Target, a CMP/dCMP-type deaminase domain-containing protein from Candidatus Kuenenbacteria: MIETRETYMRAAIEEALKARRNNDYSIGAVVVRDNEIIARSPNVTRSMSDPTQHAEIEVIRKALKNIGQRFLEDCILYTTHEPCPMCTTAAVWVKLRGIVFGARLSDIVDYGSVYRNNKWVWRTVHITAAEVAAKGNPKVEIIGDFLREECKNLFHS

Starting minibinder: SEEKEKKLEEIKEMMEKDTKIYATLIAADIKEGDPPSLKEAPHLEESMAEMIGDYAKMLKKVEEEQ

Predicted starting complex, target first:
Amino acid sequence: MIETRETYMRAAIEEALKARRNNDYSIGAVVVRDNEIIARSPNVTRSMSDPTQHAEIEVIRKALKNIGQRFLEDCILYTTHEPCPMCTTAAVWVKLRGIVFGARLSDIVDYGSVYRNNKWVWRTVHITAAEVAAKGNPKVEIIGDFLREECKNLFHS
Amino acid sequence: SEEKEKKLEEIKEMMEKDTKIYATLIAADIKEGDPPSLKEAPHLEESMAEMIGDYAKMLKKVEEEQ
Repeated sequence: MIETRETYMRAAIEEALKARRNNDYSIGAVVVRDNEIIARSPNVTRSMSDPTQHAEIEVIRKALKNIGQRFLEDCILYTTHEPCPMCTTAAVWVKLRGIVFGARLSDIVDYGSVYRNNKWVWRTVHITAAEVAAKGNPKVEIIGDFLREECKNLFHS
Repeated sequence: SEEKEKKLEEIKEMMEKDTKIYATLIAADIKEGDPPSLKEAPHLEESMAEMIGDYAKMLKKVEEEQ
């Protein structure tokens, strides 16, 4: 069972704030191994003009480069918002031990339905991280709602 | 110009919101029972200073636009 620490999600939130300053969606992620953050990244989809370069994808790539290996078997991904099917599948491919996320897919959907923000359209694929992980091998542990209210504060006004 | 003023106001609003978020993160880190090696307060303070600097650059760039 994964032992979660708020300090790692606070670091992911810090990355989300960097994304906002870079005119990107305020989403951030870190990869942790042995109680150490080995990689961190903001969302870069707008700044890199690549809608697939989510914070989770970028941080996984950085972690692999930093440890010089193909897999992240003893690593935990902390991300401010529930990872989409692409990012959750990437976690399966690199054999992450687990994913810890704050804001839910439903929070993103609710934000879009309440705030008609033409600048910040948070598109979603309506499949939860738990649903994707349940169909993967190896099994990746999913822990949601970790500092959820704090992560919900990251949505654009 | 009206466009310039709108940009400046948007940046100021983002800075105000993000400053409040950073204050909350620092306060939570101080209260958490983690060992000293996991405490992030000095890093978060440095990161907040970087954020303020980034916003100052953004404001300066907008002020210099024609």

Every structure and outcome described here is a computed prediction, and no binding has been measured.

## Trial 1: Binder positions 21 and 22

I21V/Y22F ranks far worse than the starting design, which remains the parent sequence, the best so far and the basis of the next trial. In the binder's first helix, I21 and Y22 both lie against target L17, and Y22 also reaches target E14. Valine removes a methylene group and phenylalanine a hydroxyl. Either loss could loosen the fit, but the variant has no reliably predicted binding mode to distinguish them.

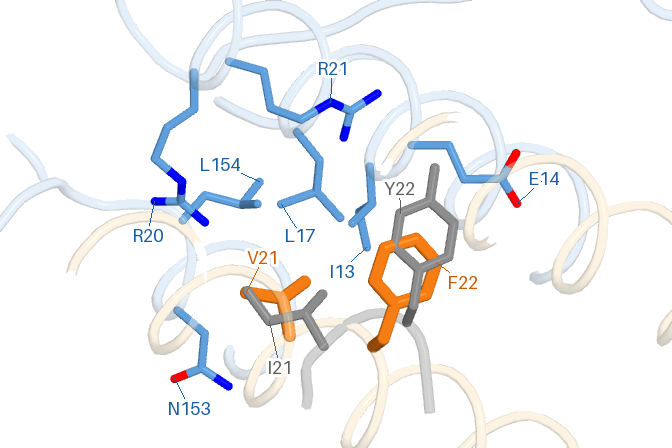
I21V/Y22F near target E14, L17, R20 and R21, with old side chains in gray, new ones in orange and target residues in blue. Throughout, dashed lines are the polar contacts of just the one model drawn; the description keeps to bonds found in a majority of the models.

## Trial 2: Binder positions 32, 44 and 55

E32Q/L44I/Y55F ranks worse and is dropped. Binder E32 forms a salt bridge with target R10, although it also sits near the like-charged target E6. In the second helix, L44 grazes target E14 and Y55 rests against target R21. Neutral glutamine gives up the ion pair, a plausible cost, but the variant's placement is uncertain and the other substitutions may contribute.

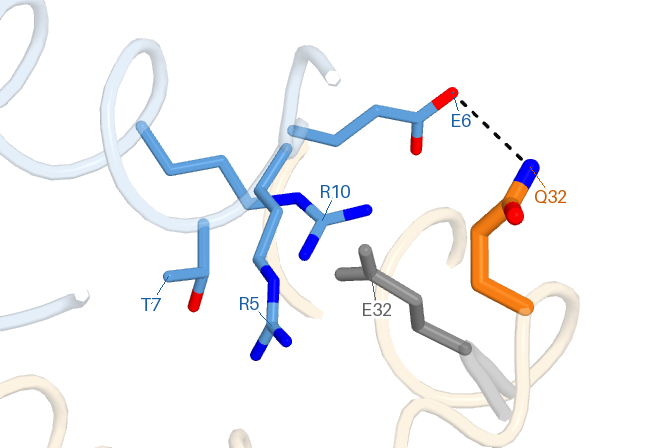
E32Q beside target R5, E6, T7 and R10.

## Trial 3: Binder positions 34 and 40

D34R/E40K is expected to hurt, and the parent sequence stands. D34, in the loop after the binder's first helix, pairs with target R5, while E40 only brushes target T7. Both substitutions turn an acid into a base. Arginine facing arginine would replace attraction with repulsion, though no dependable model of the complex emerges to confirm this.

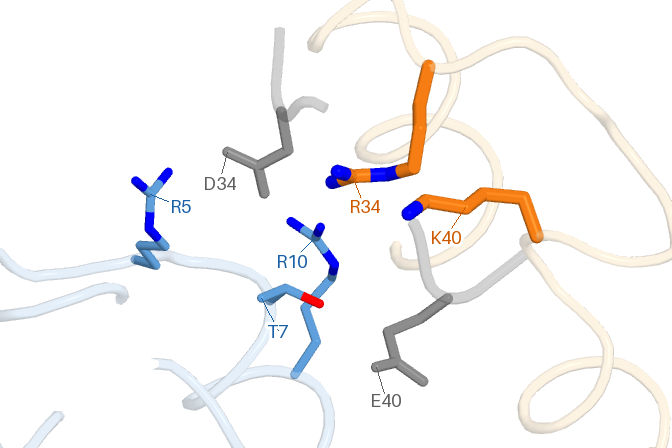
D34R/E40K, overlaid on the parent's pose, with target R5, T7 and R10.

## Trial 4: Binder positions 25 and 40

L25E/E40L ranks better and becomes the parent sequence. Binder L25 lies against target R10 and I13; glutamate keeps the R10 contact but trades I13 for the like-charged E14. The new L40 has no consistent partner.

The binder also shifts. Its D18 gains a salt bridge with target R21, and its H43 hydrogen-bonds to target T7 and meets A11. In exchange, D18 stops resting against target R20, and the salt bridges from binder E32 and D34 disappear. The contacts alone do not make clear why this trade is favored.

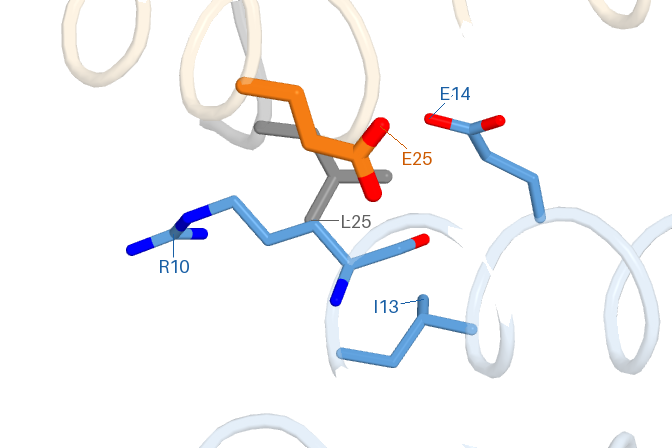
L25E beside target R10, I13 and E14.

## Trial 5: Binder position 25

The reversion E25L ranks worse, so glutamate stays. Leucine returns to target R10 and I13, binder E32 and D34 recover their salt bridges, and the contacts just gained by binder D18 and H43 vanish. Position 25 thus appears to select between the arrangements. In this background glutamate is preferred, even though leucine looks the more natural neighbor for an isoleucine.

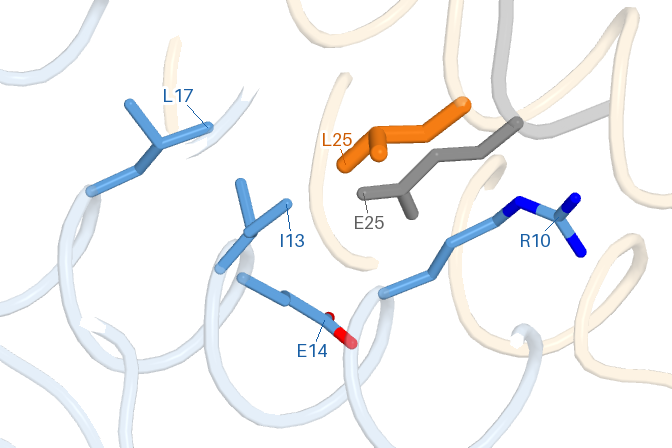
E25L among target R10, I13, E14 and L17.

## Trial 6: Binder positions 21, 44 and 46

With I21P/L44H/E46M the design ranks far worse, and all three substitutions are discarded. Binder I21 covers target L17, L44 lightly meets target E14, and E46 pairs with target R40. Proline lacks the amide hydrogen a helix needs, histidine makes position 44 more polar, and methionine cannot form a salt bridge. Any of these could matter, and the prediction cannot place the variant with confidence.

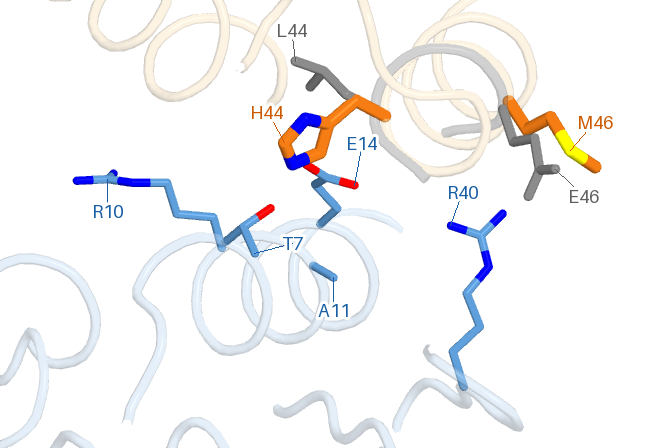
L44H and E46M, overlaid on the parent's pose, with target T7, R10, A11, E14 and R40.

## Trial 7: Binder positions 25, 36 and 57

E25L/P36A/K57A is expected to help and is carried forward. L25 again sits against target R10 and I13, away from the charge of E14. Where P36 has no lasting contact, A36 skims target T7 and Y8; position 57 has no regular partner before or after. As the binder shifts, its Y22 hydrogen-bonds to target R21, its D29 hydrogen-bonds to target T7, and its D18 settles back against target R20. The D18 and H43 contacts gained in trial 4 are lost.

Since E25L alone ranks worse, the benefit depends on one or both alanines. They may alter how the second helix forms or sits.

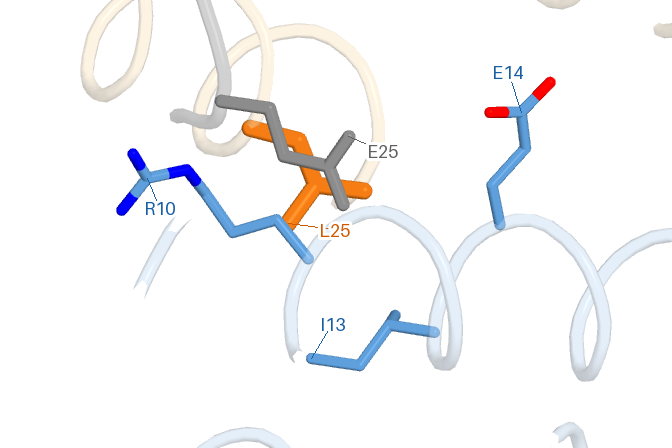
E25L beside target R10, I13 and E14.

## Trial 8: Binder position 43

H43D ranks far worse and is not kept. From the second helix, binder H43 hydrogen-bonds to target E14. Histidine can donate a hydrogen to a carboxylate, whereas charged aspartate cannot and would repel it. That mismatch is a likely reason why this single substitution leaves the complex without a well-defined predicted arrangement.

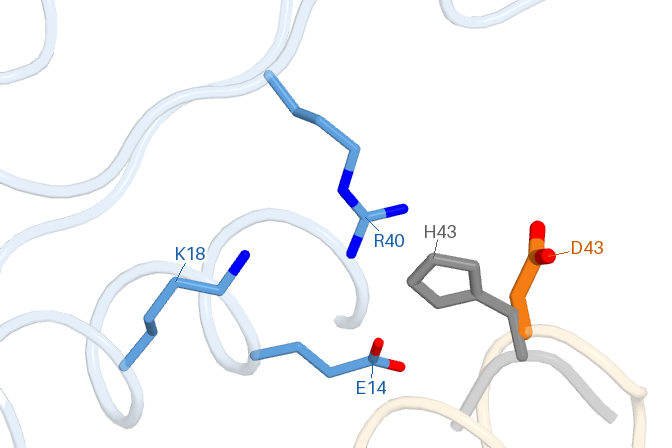
H43D with target E14, K18 and R40.

## Trial 9: Binder position 23

A23D ranks better, giving a new parent sequence. Neither alanine nor aspartate at this first-helix position makes persistent contact with the target. Elsewhere, binder D29 now lies against target R10, and binder Y22 loses touch with target E14. The effect seems indirect, perhaps a small adjustment of the helix or an attraction between the added negative charge and the target's arginines.

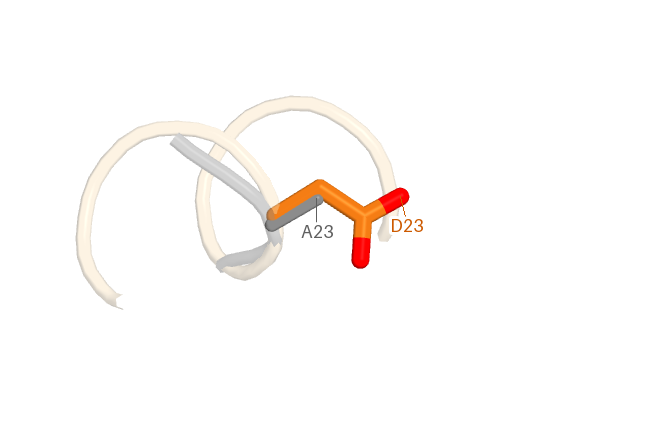
A23D, with no target residue close enough to be drawn.

## Trial 10: Binder position 28

A28G is expected to hurt, so alanine is retained. Binder A28 nestles against target R10. Glycine replaces that contact with a backbone hydrogen bond to the same arginine, and binder Y22 regains target E14. These gains apparently fail to repay the lost methyl group and the flexibility that glycine brings to a helix.

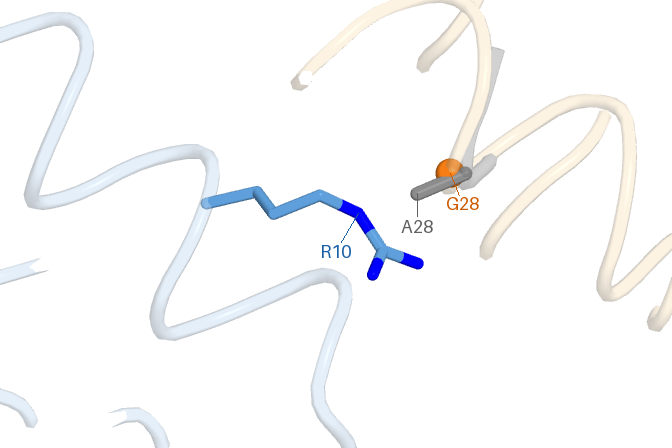
A28G beside target R10.

## Trial 11: Binder positions 17, 32 and 47

K17Q/E32S/S47A ranks far worse and is set aside. Binder K17, despite the nearby positive charge of target R20, hydrogen-bonds to the backbone of target N153 and F155. E32 pairs with target R10, and S47 hydrogen-bonds to target E14. The substitutions remove the charges and the hydroxyl behind these widely spaced contacts. With no trustworthy pose for the variant, their separate costs are unknown.

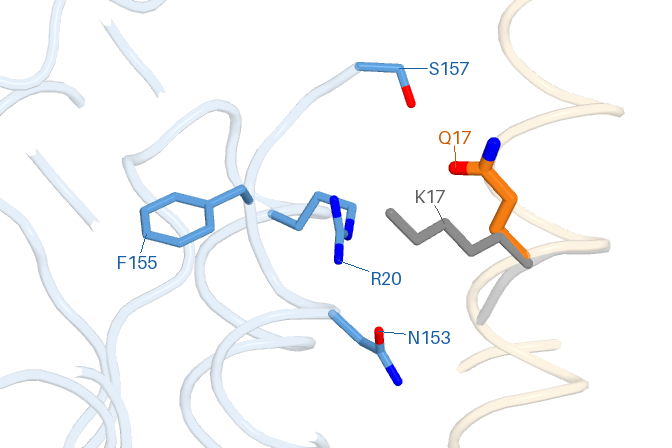
K17Q near target R20, N153, F155 and S157.

## Trial 12: Binder positions 18, 28 and 37

D18S/A28G/S37A also ranks far worse, leaving the parent sequence unchanged. Binder D18 lies against target L17 and R20 and forms a salt bridge with the latter, which short, neutral serine cannot do. A28 contacts target R10, while S37 only grazes target T7 and R10. The variant's position is unresolved, but its deficit exceeds that of A28G alone, suggesting a further cost from D18S, S37A or both.

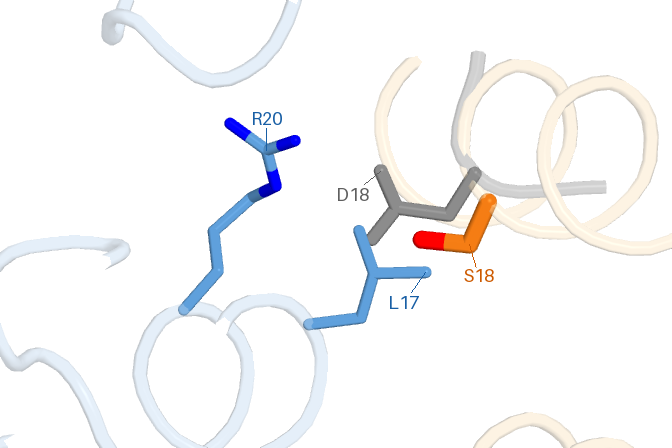
D18S, overlaid on the parent's pose, with target L17 and R20.

## Trial 13: Binder positions 18, 25 and 34

D18H/L25Y/D34P is expected to hurt greatly and is rejected. It removes the binder carboxylates that pair with target R20 and R5, and puts a bulky ring where L25 fits against target R10 and I13. Proline also restricts the loop. Lost charge pairing, crowding and backbone strain are all possible causes, as the modelling settles on no convincing complex.

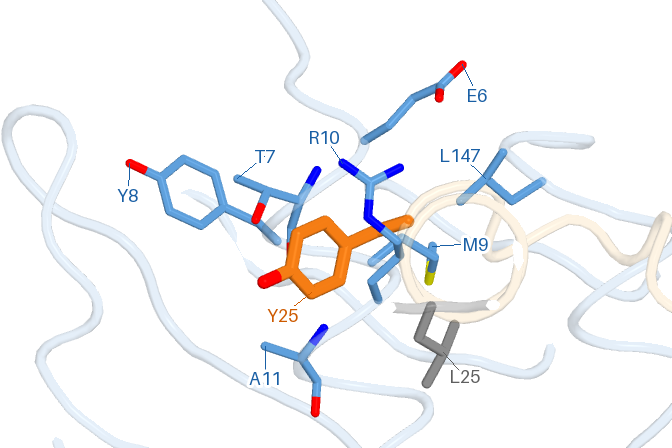
L25Y, overlaid on the parent's pose, with target residues E6 through A11 and L147.

## Trial 14: Binder positions 18, 37 and 47

The combination D18S/S37A/S47G ranks far worse and goes no further. Along with the acid facing target R20 and the lightly engaged hydroxyl of binder S37, it removes the S47 side chain that touches and hydrogen-bonds to target E14. Glycine may also weaken the second helix. How the variant would sit is uncertain, and no one substitution can be blamed.

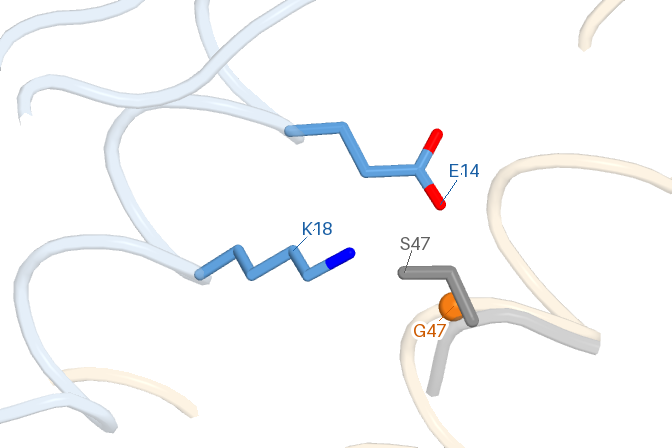
S47G near target E14 and K18.

## Trial 15: Binder positions 17 and 37

K17E/S37A ranks worse, and the parent sequence is kept. Binder E17 turns the like-charge encounter with target R20 into a salt bridge, but gives up lysine's hydrogen bonds to the backbone of target N153 and F155. A37 still brushes target T7 but no longer R10, and binder Y22 loses its hydrogen bond to target R21. Lysine's backbone contacts may be worth more than the new ion pair, although S37A could share the cost.

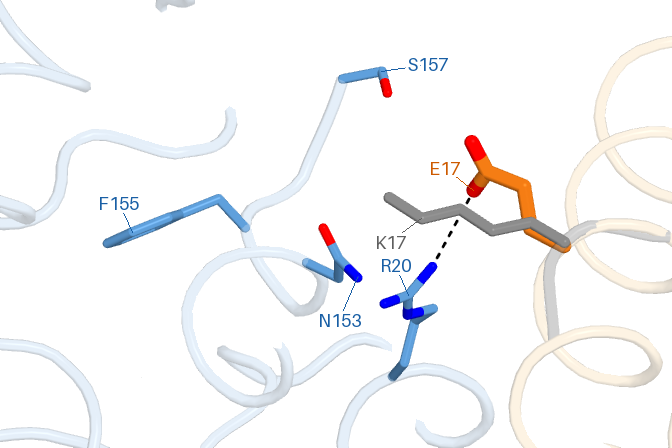
K17E near target R20, N153, F155 and S157.

## Trial 16: Binder positions 28 and 35

A28G/P35K ranks far worse and is abandoned. G28 again exchanges side-chain contact with target R10 for a backbone hydrogen bond. Position 35 has no stable partner as either residue, yet binder Y22 loses its bond to target R21 and binder L40 leaves target Y8. The drop is larger than for A28G alone, so P35 may help shape the start of the second helix, or lysine's charge may be unwelcome there.

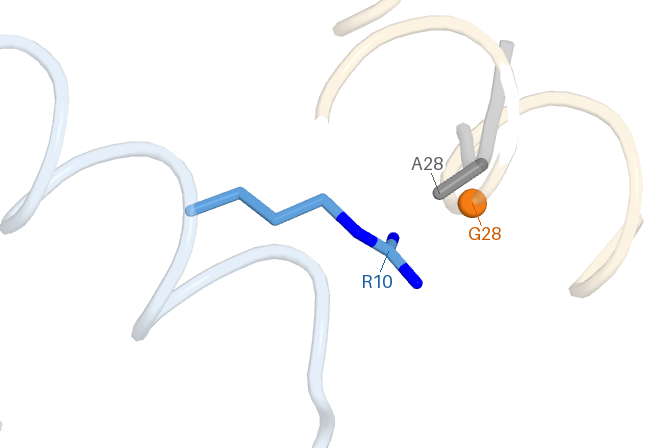
A28G next to target R10.

## Trial 17: Binder position 29

D29E is expected to hurt, and aspartate stays. Glutamate preserves the hydrogen bond to target T7 and the salt bridge with target R10, and lies more closely against T7. In the second helix, binder H43 gains packing with target E14 as S47 loses it, and L40 parts from target Y8 and I37. The extra methylene seems to satisfy its own partners at the expense of the neighboring helix's fit.

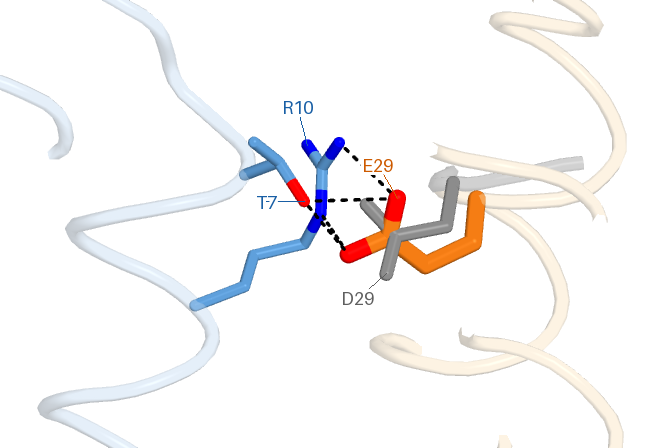
D29E beside target T7 and R10.

## Trial 18: Binder positions 36, 37 and 47

A36Q/S37Y/S47K ranks far worse and is not adopted. Binder A36 and S37 sit at the fringe of target T7, and S47 fits against target E14. All three become much larger. Lysine could in principle pair with E14, but these sites may lack room, an inference that the variant's poorly defined placement cannot confirm.

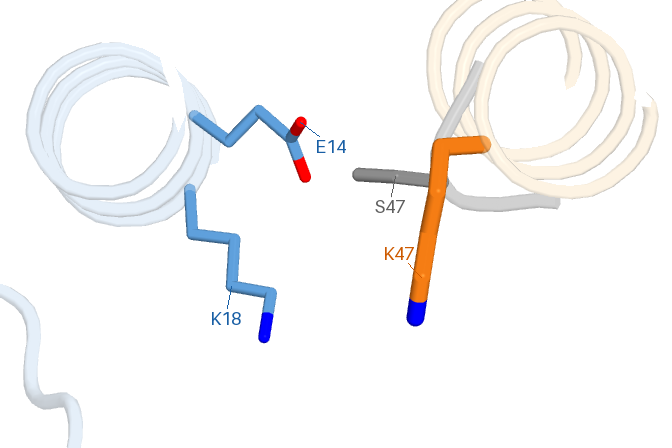
S47K near target E14 and K18.

## What the target favors

The best design comes from trial 9. It carries A23D/P36A/E40L/K57A and ranks far better than the start, with a confidently predicted interface.

Final sequence: SEEKEKKLEEIKEMMEKDTKIYDTLIAADIKEGDPASLKLAPHLEESMAEMIGDYAAMLKKVEEEQ

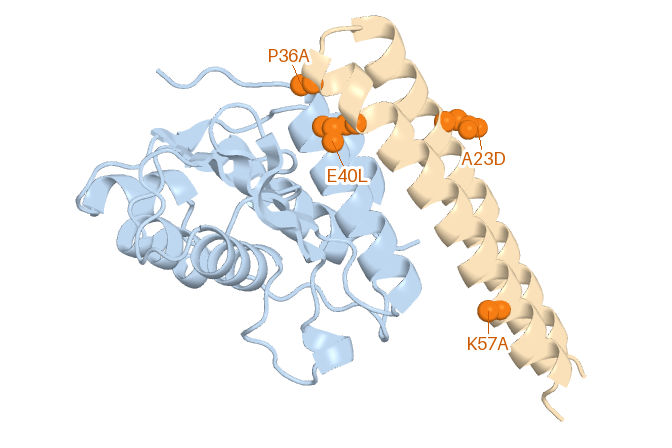
The final complex, with the target in pale blue, the binder in pale orange and side chains that differ from the start as orange spheres.

The predictions favor acids facing the target's arginines: binder D34 at R5, D29 and E32 at R10, D18 at R20, and D54 at R21. At position 29, aspartate is preferred to glutamate. Target E14 is best met by hydrogen-bond donors, binder H43 and S47, while binder K17 donates to the backbone of target N153 and F155.

Nonpolar contacts complete the modelled interface. Binder I21 and Y22 cover target L17, L25 and A28 flank target R10, and L40 meets target T7, Y8 and I37. Binder M51, Y55 and M58 surround target R21, which also hydrogen-bonds to Y22. Position 25 depends on context, with glutamate preferred to leucine before the alanines at 36 and 57 arrive.

The clearest things to avoid are aspartate at binder position 43 and glycine at 28, each unfavorable alone. Grouped substitutions also argue, less specifically, against removing the interface acids, trimming the side chains over target L17, replacing binder P35 or adding bulk at 25, 37 and 47. A new salt bridge or hydrogen bond does not guarantee better predicted binding, and positions with little direct contact can still change how a design ranks.